Mutations in a minibinder against an HTH arsR-type domain-containing protein

The binder covers a largely hydrophobic surface, formed by a helix, neighbouring strands and loops, on an HTH arsR-type domain-containing protein from unclassified Chloroflexota.

Target sequence: MDTMNKSTEDEILATLAQQDSMSVLELSESLNLTKADIRYHINKLLENSIIQKIPPETGIRGRPAIRYKVANSYFSHNLVALLNALLSTIPINDDDIWKIAEYYSSLITPEFPQSHISKLNALIIGLNKQNYSARWETQFKGPVIFFSNCPYRQIALNHPIICELDKQVIEVSLNKKISVINTIVLNDTKNCKFQILI

Starting design, an 87-residue minibinder: SKKMSKKLQDLFAKAQFLFFDVESELEKAGDNSKEAEKEYKKLLKKLKKTVKEFEEAVKGEPQDDKEQMKEYKKIEKFLEELIKRLQ

Folding the sequences together gives this model.
Amino acid sequence: MDTMNKSTEDEILATLAQQDSMSVLELSESLNLTKADIRYHINKLLENSIIQKIPPETGIRGRPAIRYKVANSYFSHNLVALLNALLSTIPINDDDIWKIAEYYSSLITPEFPQSHISKLNALIIGLNKQNYSARWETQFKGPVIFFSNCPYRQIALNHPIICELDKQVIEVSLNKKISVINTIVLNDTKNCKFQILI
Amino acid sequence: SKKMSKKLQDLFAKAQFLFFDVESELEKAGDNSKEAEKEYKKLLKKLKKTVKEFEEAVKGEPQDDKEQMKEYKKIEKFLEELIKRLQ
């Protein structure tokens, strides 16, 4: 009754990590295992959220094979532990936060449009690629940015500086002062809410 | 935040961001920069036009919601005040 071992699933994971995605057939050929063996292990990895399915491309003739990749959450969990260790042991001053915000802003919005409204729209797109579920609307005191998700919740719970980083990413990106109205983590609210000051 | 149409939201947002752009150029013009004065006047003209467009768009909205019309009037007064602050 030892039909499965960690080595086989480790080999599948290692193979998937080297590629963008693979089908059952590709894994079968790469690892010299039957499709039935691959499906058995794939199902176990799916059940544990270690890998994920990629939707087939639309508009392609025939029946495209289902493809699999290592789940983003599988690797990002290890990064959370490392980042918590760093934040718990290394002091971060005000200049450090601003530098981090500048770097992060440049990653999520690599091109800066000229107008403030275009900058805001580009920032929202960049934040949403980072899973913030961001939007904005006008309010009487000025525009307000909402996040419906905190992608760094596990870090922000122990390190409120992450919410300050979010504020400064917005400030750097828009070159405007921001007032934090509330955050999901610190205020236990549905949204993070950032007021752009007029 | 409640029932403002997308068109009105976009015009209101555009006016608020134009205020930021005009404010920035006004600060630069304080150093006797002719380029900044030229840009300030251009942007201020765009802001005034945008506020007029908002006011005209409000006239195209249903007029029977008294609370909504009251909100639009508050916004119009606010936008007029922003223009005054720049002059």

Helix 1 of the binder lies across the target from W136 and T138 to H116 and the terminal I198, while helix 3 meets target F140. All structures and outcomes here are computed predictions about the interface, not measurements.

The first mutant changes F to Y at position 78, where the helix 3 ring rests on target F140. In the prediction, this seems inconsequential for binding, and the starting design stays. The tyrosine keeps the contact and adds a hydrogen bond to the F140 backbone, which may only repay the cost of taking its hydroxyl out of water.

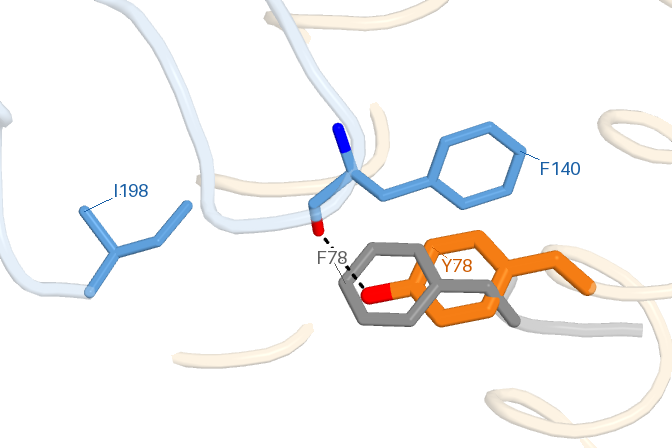
F to Y at position 78 beside target F140 and I198, with the old side chain gray, the new one orange and target residues blue. Here and below, any dashes link polar atoms that lie close in one sampled model; the text follows the consensus of the predictions, so the two can differ.

The next mutant pairs A to S at position 13 with K to E at position 74. The alanine sits against target W136, and the lysine grazes target F140. Predicted affinity rises sharply, and this becomes the best design so far. Binder S13 hydrogen-bonds to target T138, while binder D21, I75 and R85 gain contacts with target S115, F140 and I198, respectively. Binder E74 still only grazes F140, so the small hydroxyl at 13 is the likelier cause, though neither mutation is tested alone.

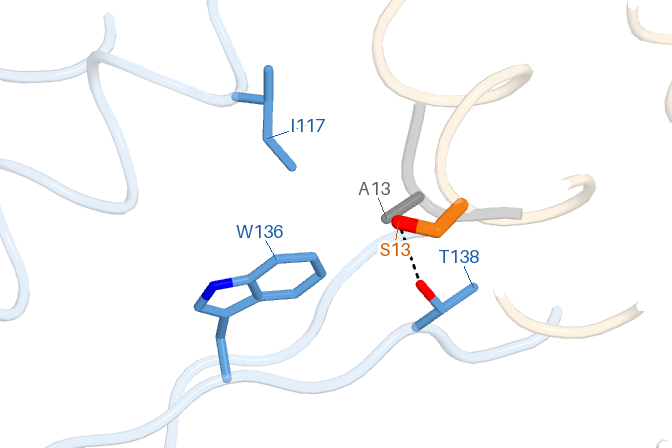
A to S at position 13, with target I117, W136 and T138.

F to M at position 20 replaces a helix 1 ring lying among target H116, P143, K176, I196 and I198. The model expects binding to rise, and the mutation is carried forward. Methionine keeps these contacts except I196, and binder F78 now reaches target K141. A flexible hydrophobic chain may fit this space more comfortably than a rigid ring.

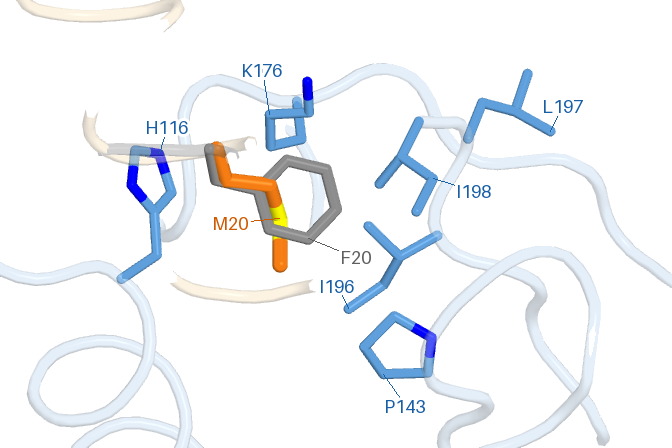
F to M at position 20, with target H116, P143, K176 and I196 to I198.

F to Y at position 19 comes with E to D at position 74. In the best design so far, the old residues touch target I198 and F140, respectively. Modelled binding moves neither up nor down, and the pair is not kept. Both contacts persist, as might be expected of such conservative changes.

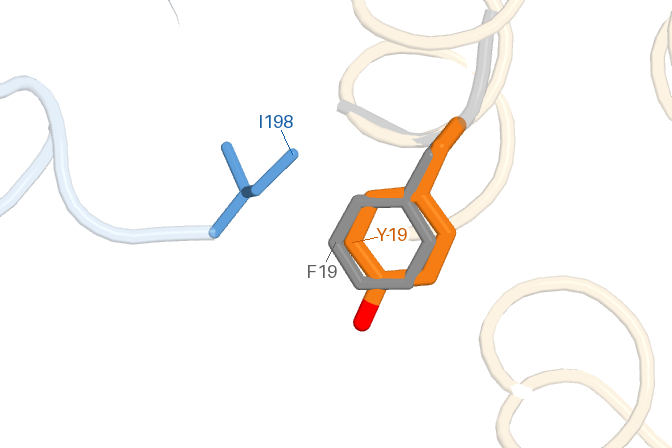
F to Y at position 19, with target I198.

S to Y at position 13 and F to H at position 78 alter the serine bonded to target T138 and the ring touching target F140, K141 and I198. This mutant is predicted to grip the target far worse and is dropped. Binder Y13 lies against target W136 and T138 without the hydrogen bond, while binder H78 bonds to the F140 backbone but leaves K141 and I198. Bulk and a lost bond at 13 are plausible causes, although the histidine may contribute.

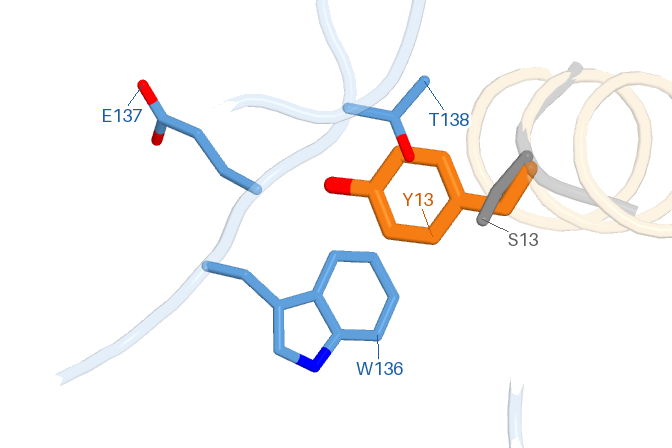
S to Y at position 13, with target W136, E137 and T138.

F to I at position 19 and R to W at position 85 both concern target I198, which the phenylalanine touches and whose backbone the helix 3 arginine hydrogen-bonds. In the model, the target is engaged worse than by the best design so far, which stays. Neither new residue holds a steady contact. Isoleucine probably lacks the reach, and tryptophan is a poor substitute for a long, charged hydrogen-bond donor.

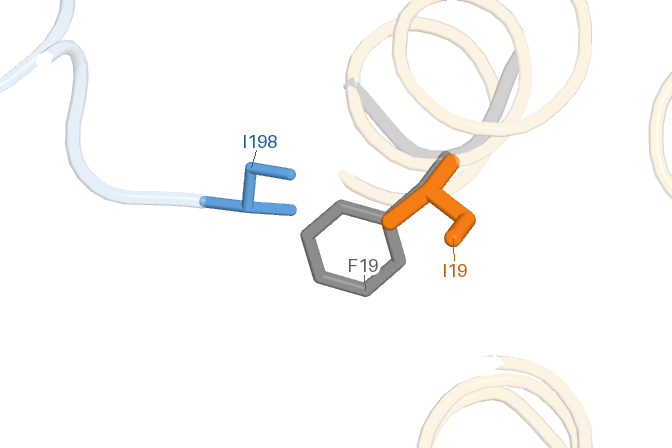
F to I at position 19, with target I198.

In helix 3, I to L at position 75 and L to D at position 82 change residues resting on target F140 and I198, respectively. The pair appears strongly unfavorable to predicted binding and is set aside. Binder L75 still meets F140, but D82 leaves the target, and binder F12, E74 and F78 lose contacts with the F140 loop. A charge in place of a hydrophobic contact is the likelier problem.

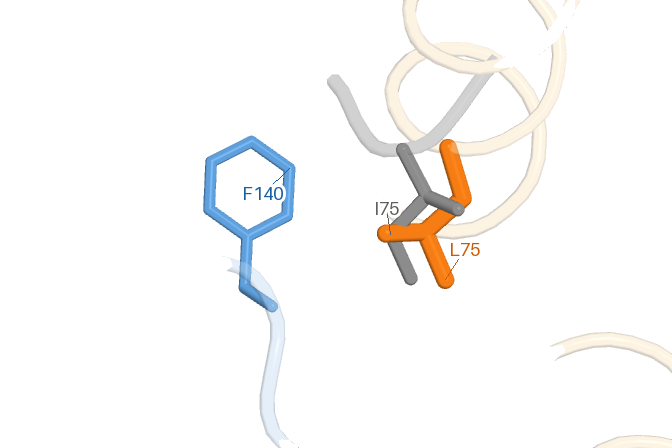
I to L at position 75, with target F140.

F to V at position 78 shrinks the side chain that spans target F140, K141 and I198. Predicted affinity is flat, so phenylalanine stays. Valine touches only F140, which suggests that the ring's other contacts add little.

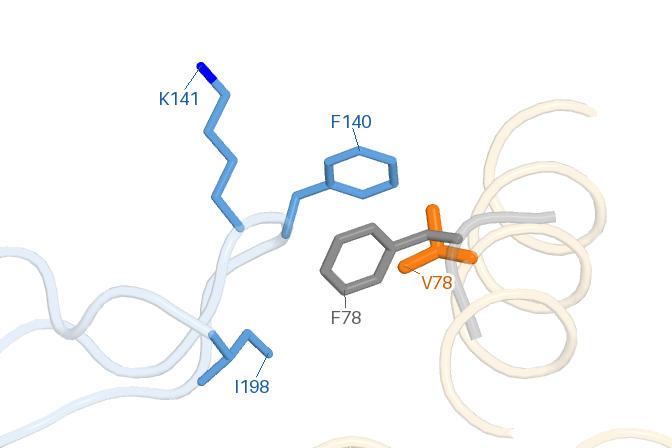
F to V at position 78, with target F140, K141 and I198.

Q to K at position 16 replaces a helix 1 glutamine that hydrogen-bonds to the backbone of target Q139 and lies against G142 and I198. The model expects binding to fall steeply, and the mutation is discarded. The binder can no longer be placed reliably, so no new contacts can be read. Presumably this close approach to the target backbone suits a neutral amide better than a longer, charged chain.

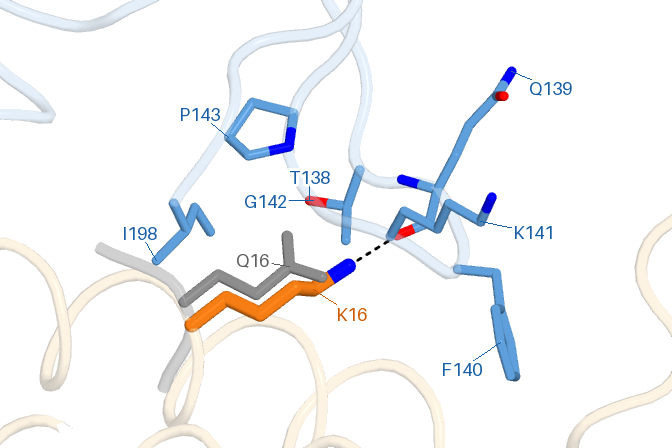
Q to K at position 16, with target T138 to P143 and I198.

D to A at position 21 accompanies F to G at position 78. The aspartate touches target S115 and hydrogen-bonds to the backbone and side chain of H116, while the ring covers target F140, K141 and I198. Modelled binding moves far downward, and neither mutation is kept. Binder A21 merely brushes H116, and G78 has no lasting contact. Since valine is tolerated at 78, the lost aspartate bonds are suspect, but glycine also gives up F140 and may weaken helix 3.

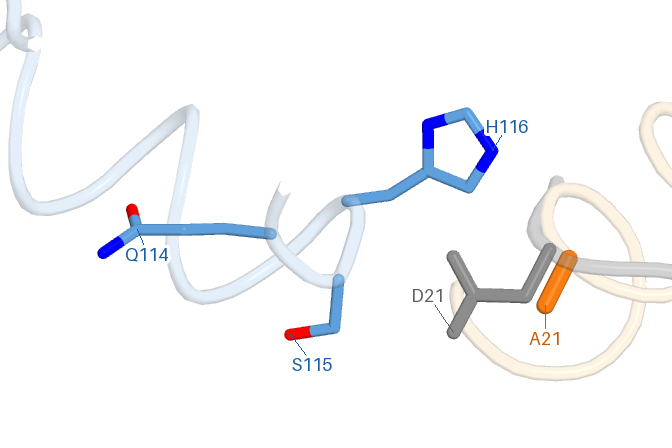
D to A at position 21, with target Q114, S115 and H116.

S to Y at position 13 returns, now with R to M at position 85. The old residues hydrogen-bond to target T138 and the I198 backbone, respectively. The predicted grip is far weaker, and the mutant is dropped. Both bonds vanish, with binder Y13 still against T138 and M85 off the target. Both mutants carrying Y13 fare poorly, which points toward a need for a small residue there without proving it.

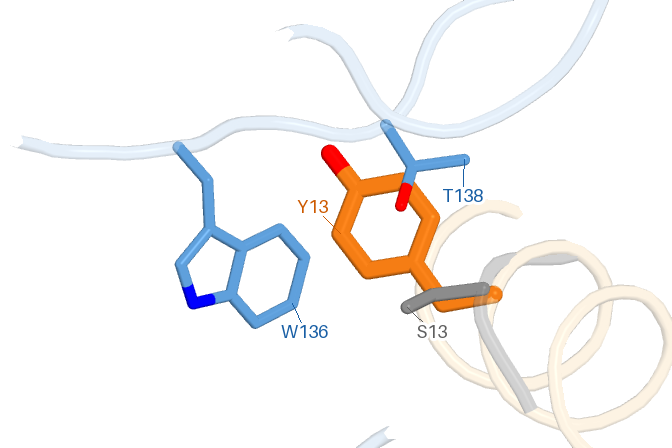
S to Y at position 13, with target W136 and T138.

F to L at position 12 and F to E at position 78 remove a helix 1 ring on target T138 and F140 and the ring on target F140, K141 and I198. In the model, the target is engaged about as well as by the best design so far, which is retained. Binder L12 keeps only T138, and E78 only F140. Neither ring seems essential, though opposing effects could cancel.

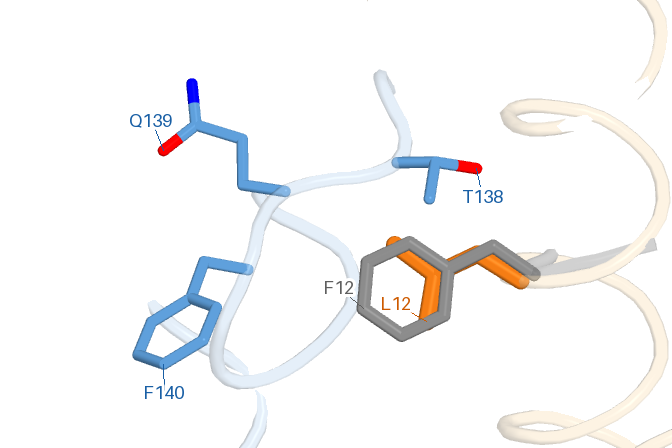
F to L at position 12, with target T138, Q139 and F140.

Q to L at position 16 and F to Q at position 17 change the amide bonded to target Q139 and the ring seated among target H116, I117, L120, W136 and P143. The pair seems highly unfavorable to computed binding and is not kept. The binder shifts, with L16 against target T138, G142 and P143, and Q17 hydrogen-bonded to target S118 and N121. These new bonds apparently cannot replace the backbone bond and the ring's hydrophobic packing.

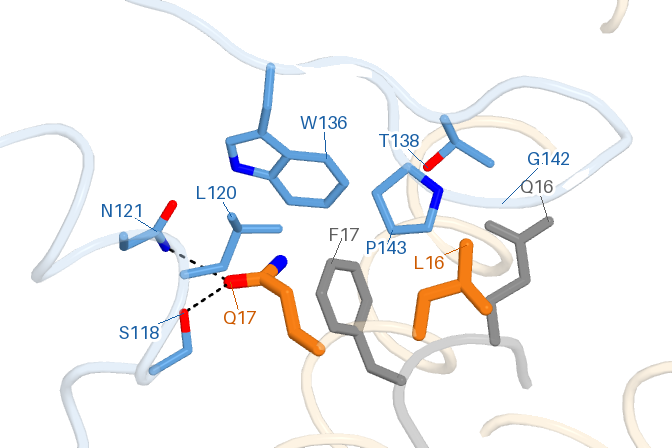
Q to L at position 16 and F to Q at position 17, with target S118, L120, N121, W136, T138, G142 and P143.

E to S at position 23 replaces a helix 1 glutamate that forms a salt bridge with target K176. Predicted affinity is level, and glutamate stays. Serine makes no steady contact, and binder E74 slips off target F140. The bridge is probably worth little, as is common when water competes for both charges.

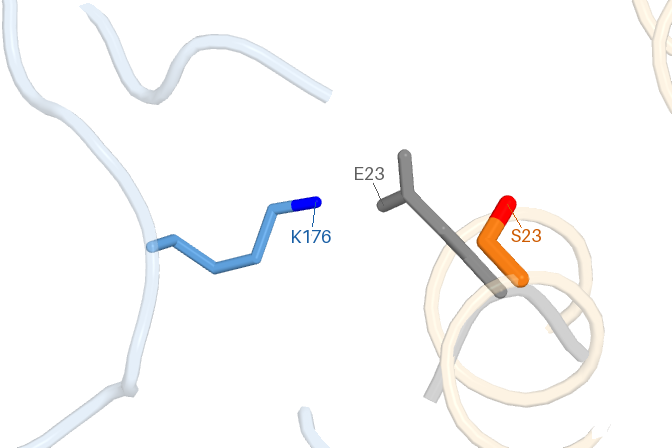
E to S at position 23, with target K176.

F to L at position 12 is next paired with V to A at position 22. The phenylalanine touches target T138 and F140, while the valine, also in helix 1, has no steady target partner. The model expects binding to rise, and both mutations are kept. Binder L12 retains only T138, and A22 stays clear of the target. The contacts do not explain the gain.

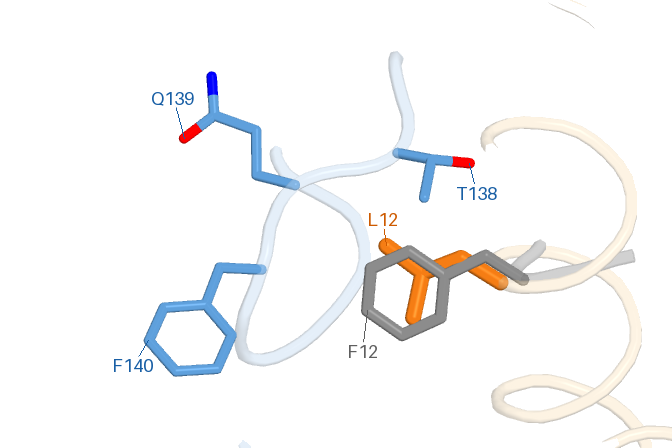
F to L at position 12, with target T138, Q139 and F140.

This mutant is the best overall, with a confidently modelled interface and far better predicted binding than the start. It carries F to L at position 12, A to S at 13, F to M at 20, V to A at 22 and K to E at 74.

Final sequence: SKKMSKKLQDLLSKAQFLFMDAESELEKAGDNSKEAEKEYKKLLKKLKKTVKEFEEAVKGEPQDDKEQMKEYKEIEKFLEELIKRLQ

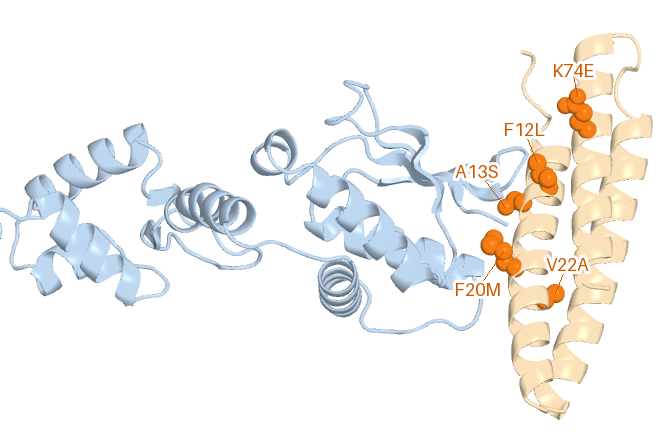
The final complex, with the target pale blue, the binder pale orange and side chains that differ from the start as orange spheres.

The predictions favor an interface carried by helix 1: a small hydroxyl at 13 for target T138, a neutral amide at 16 for the Q139 and F140 backbone, an aromatic ring at 17 for the patch around I117, L120 and W136, a flexible hydrophobic chain at 20, and an aspartate at 21 for H116. Around target I198, they favor an aromatic at binder position 19, leucine at 82 and arginine at 85. Apart from those at 16 and 20, these preferences rest on paired mutations. Binder positions 12, 23, 74 and 78 accept some variety. The predictions argue against lysine at 16 and, less directly, against bulk at 13, a polar residue at 17, a charge at 82, and losing the hydrogen bonds at 21 or 85.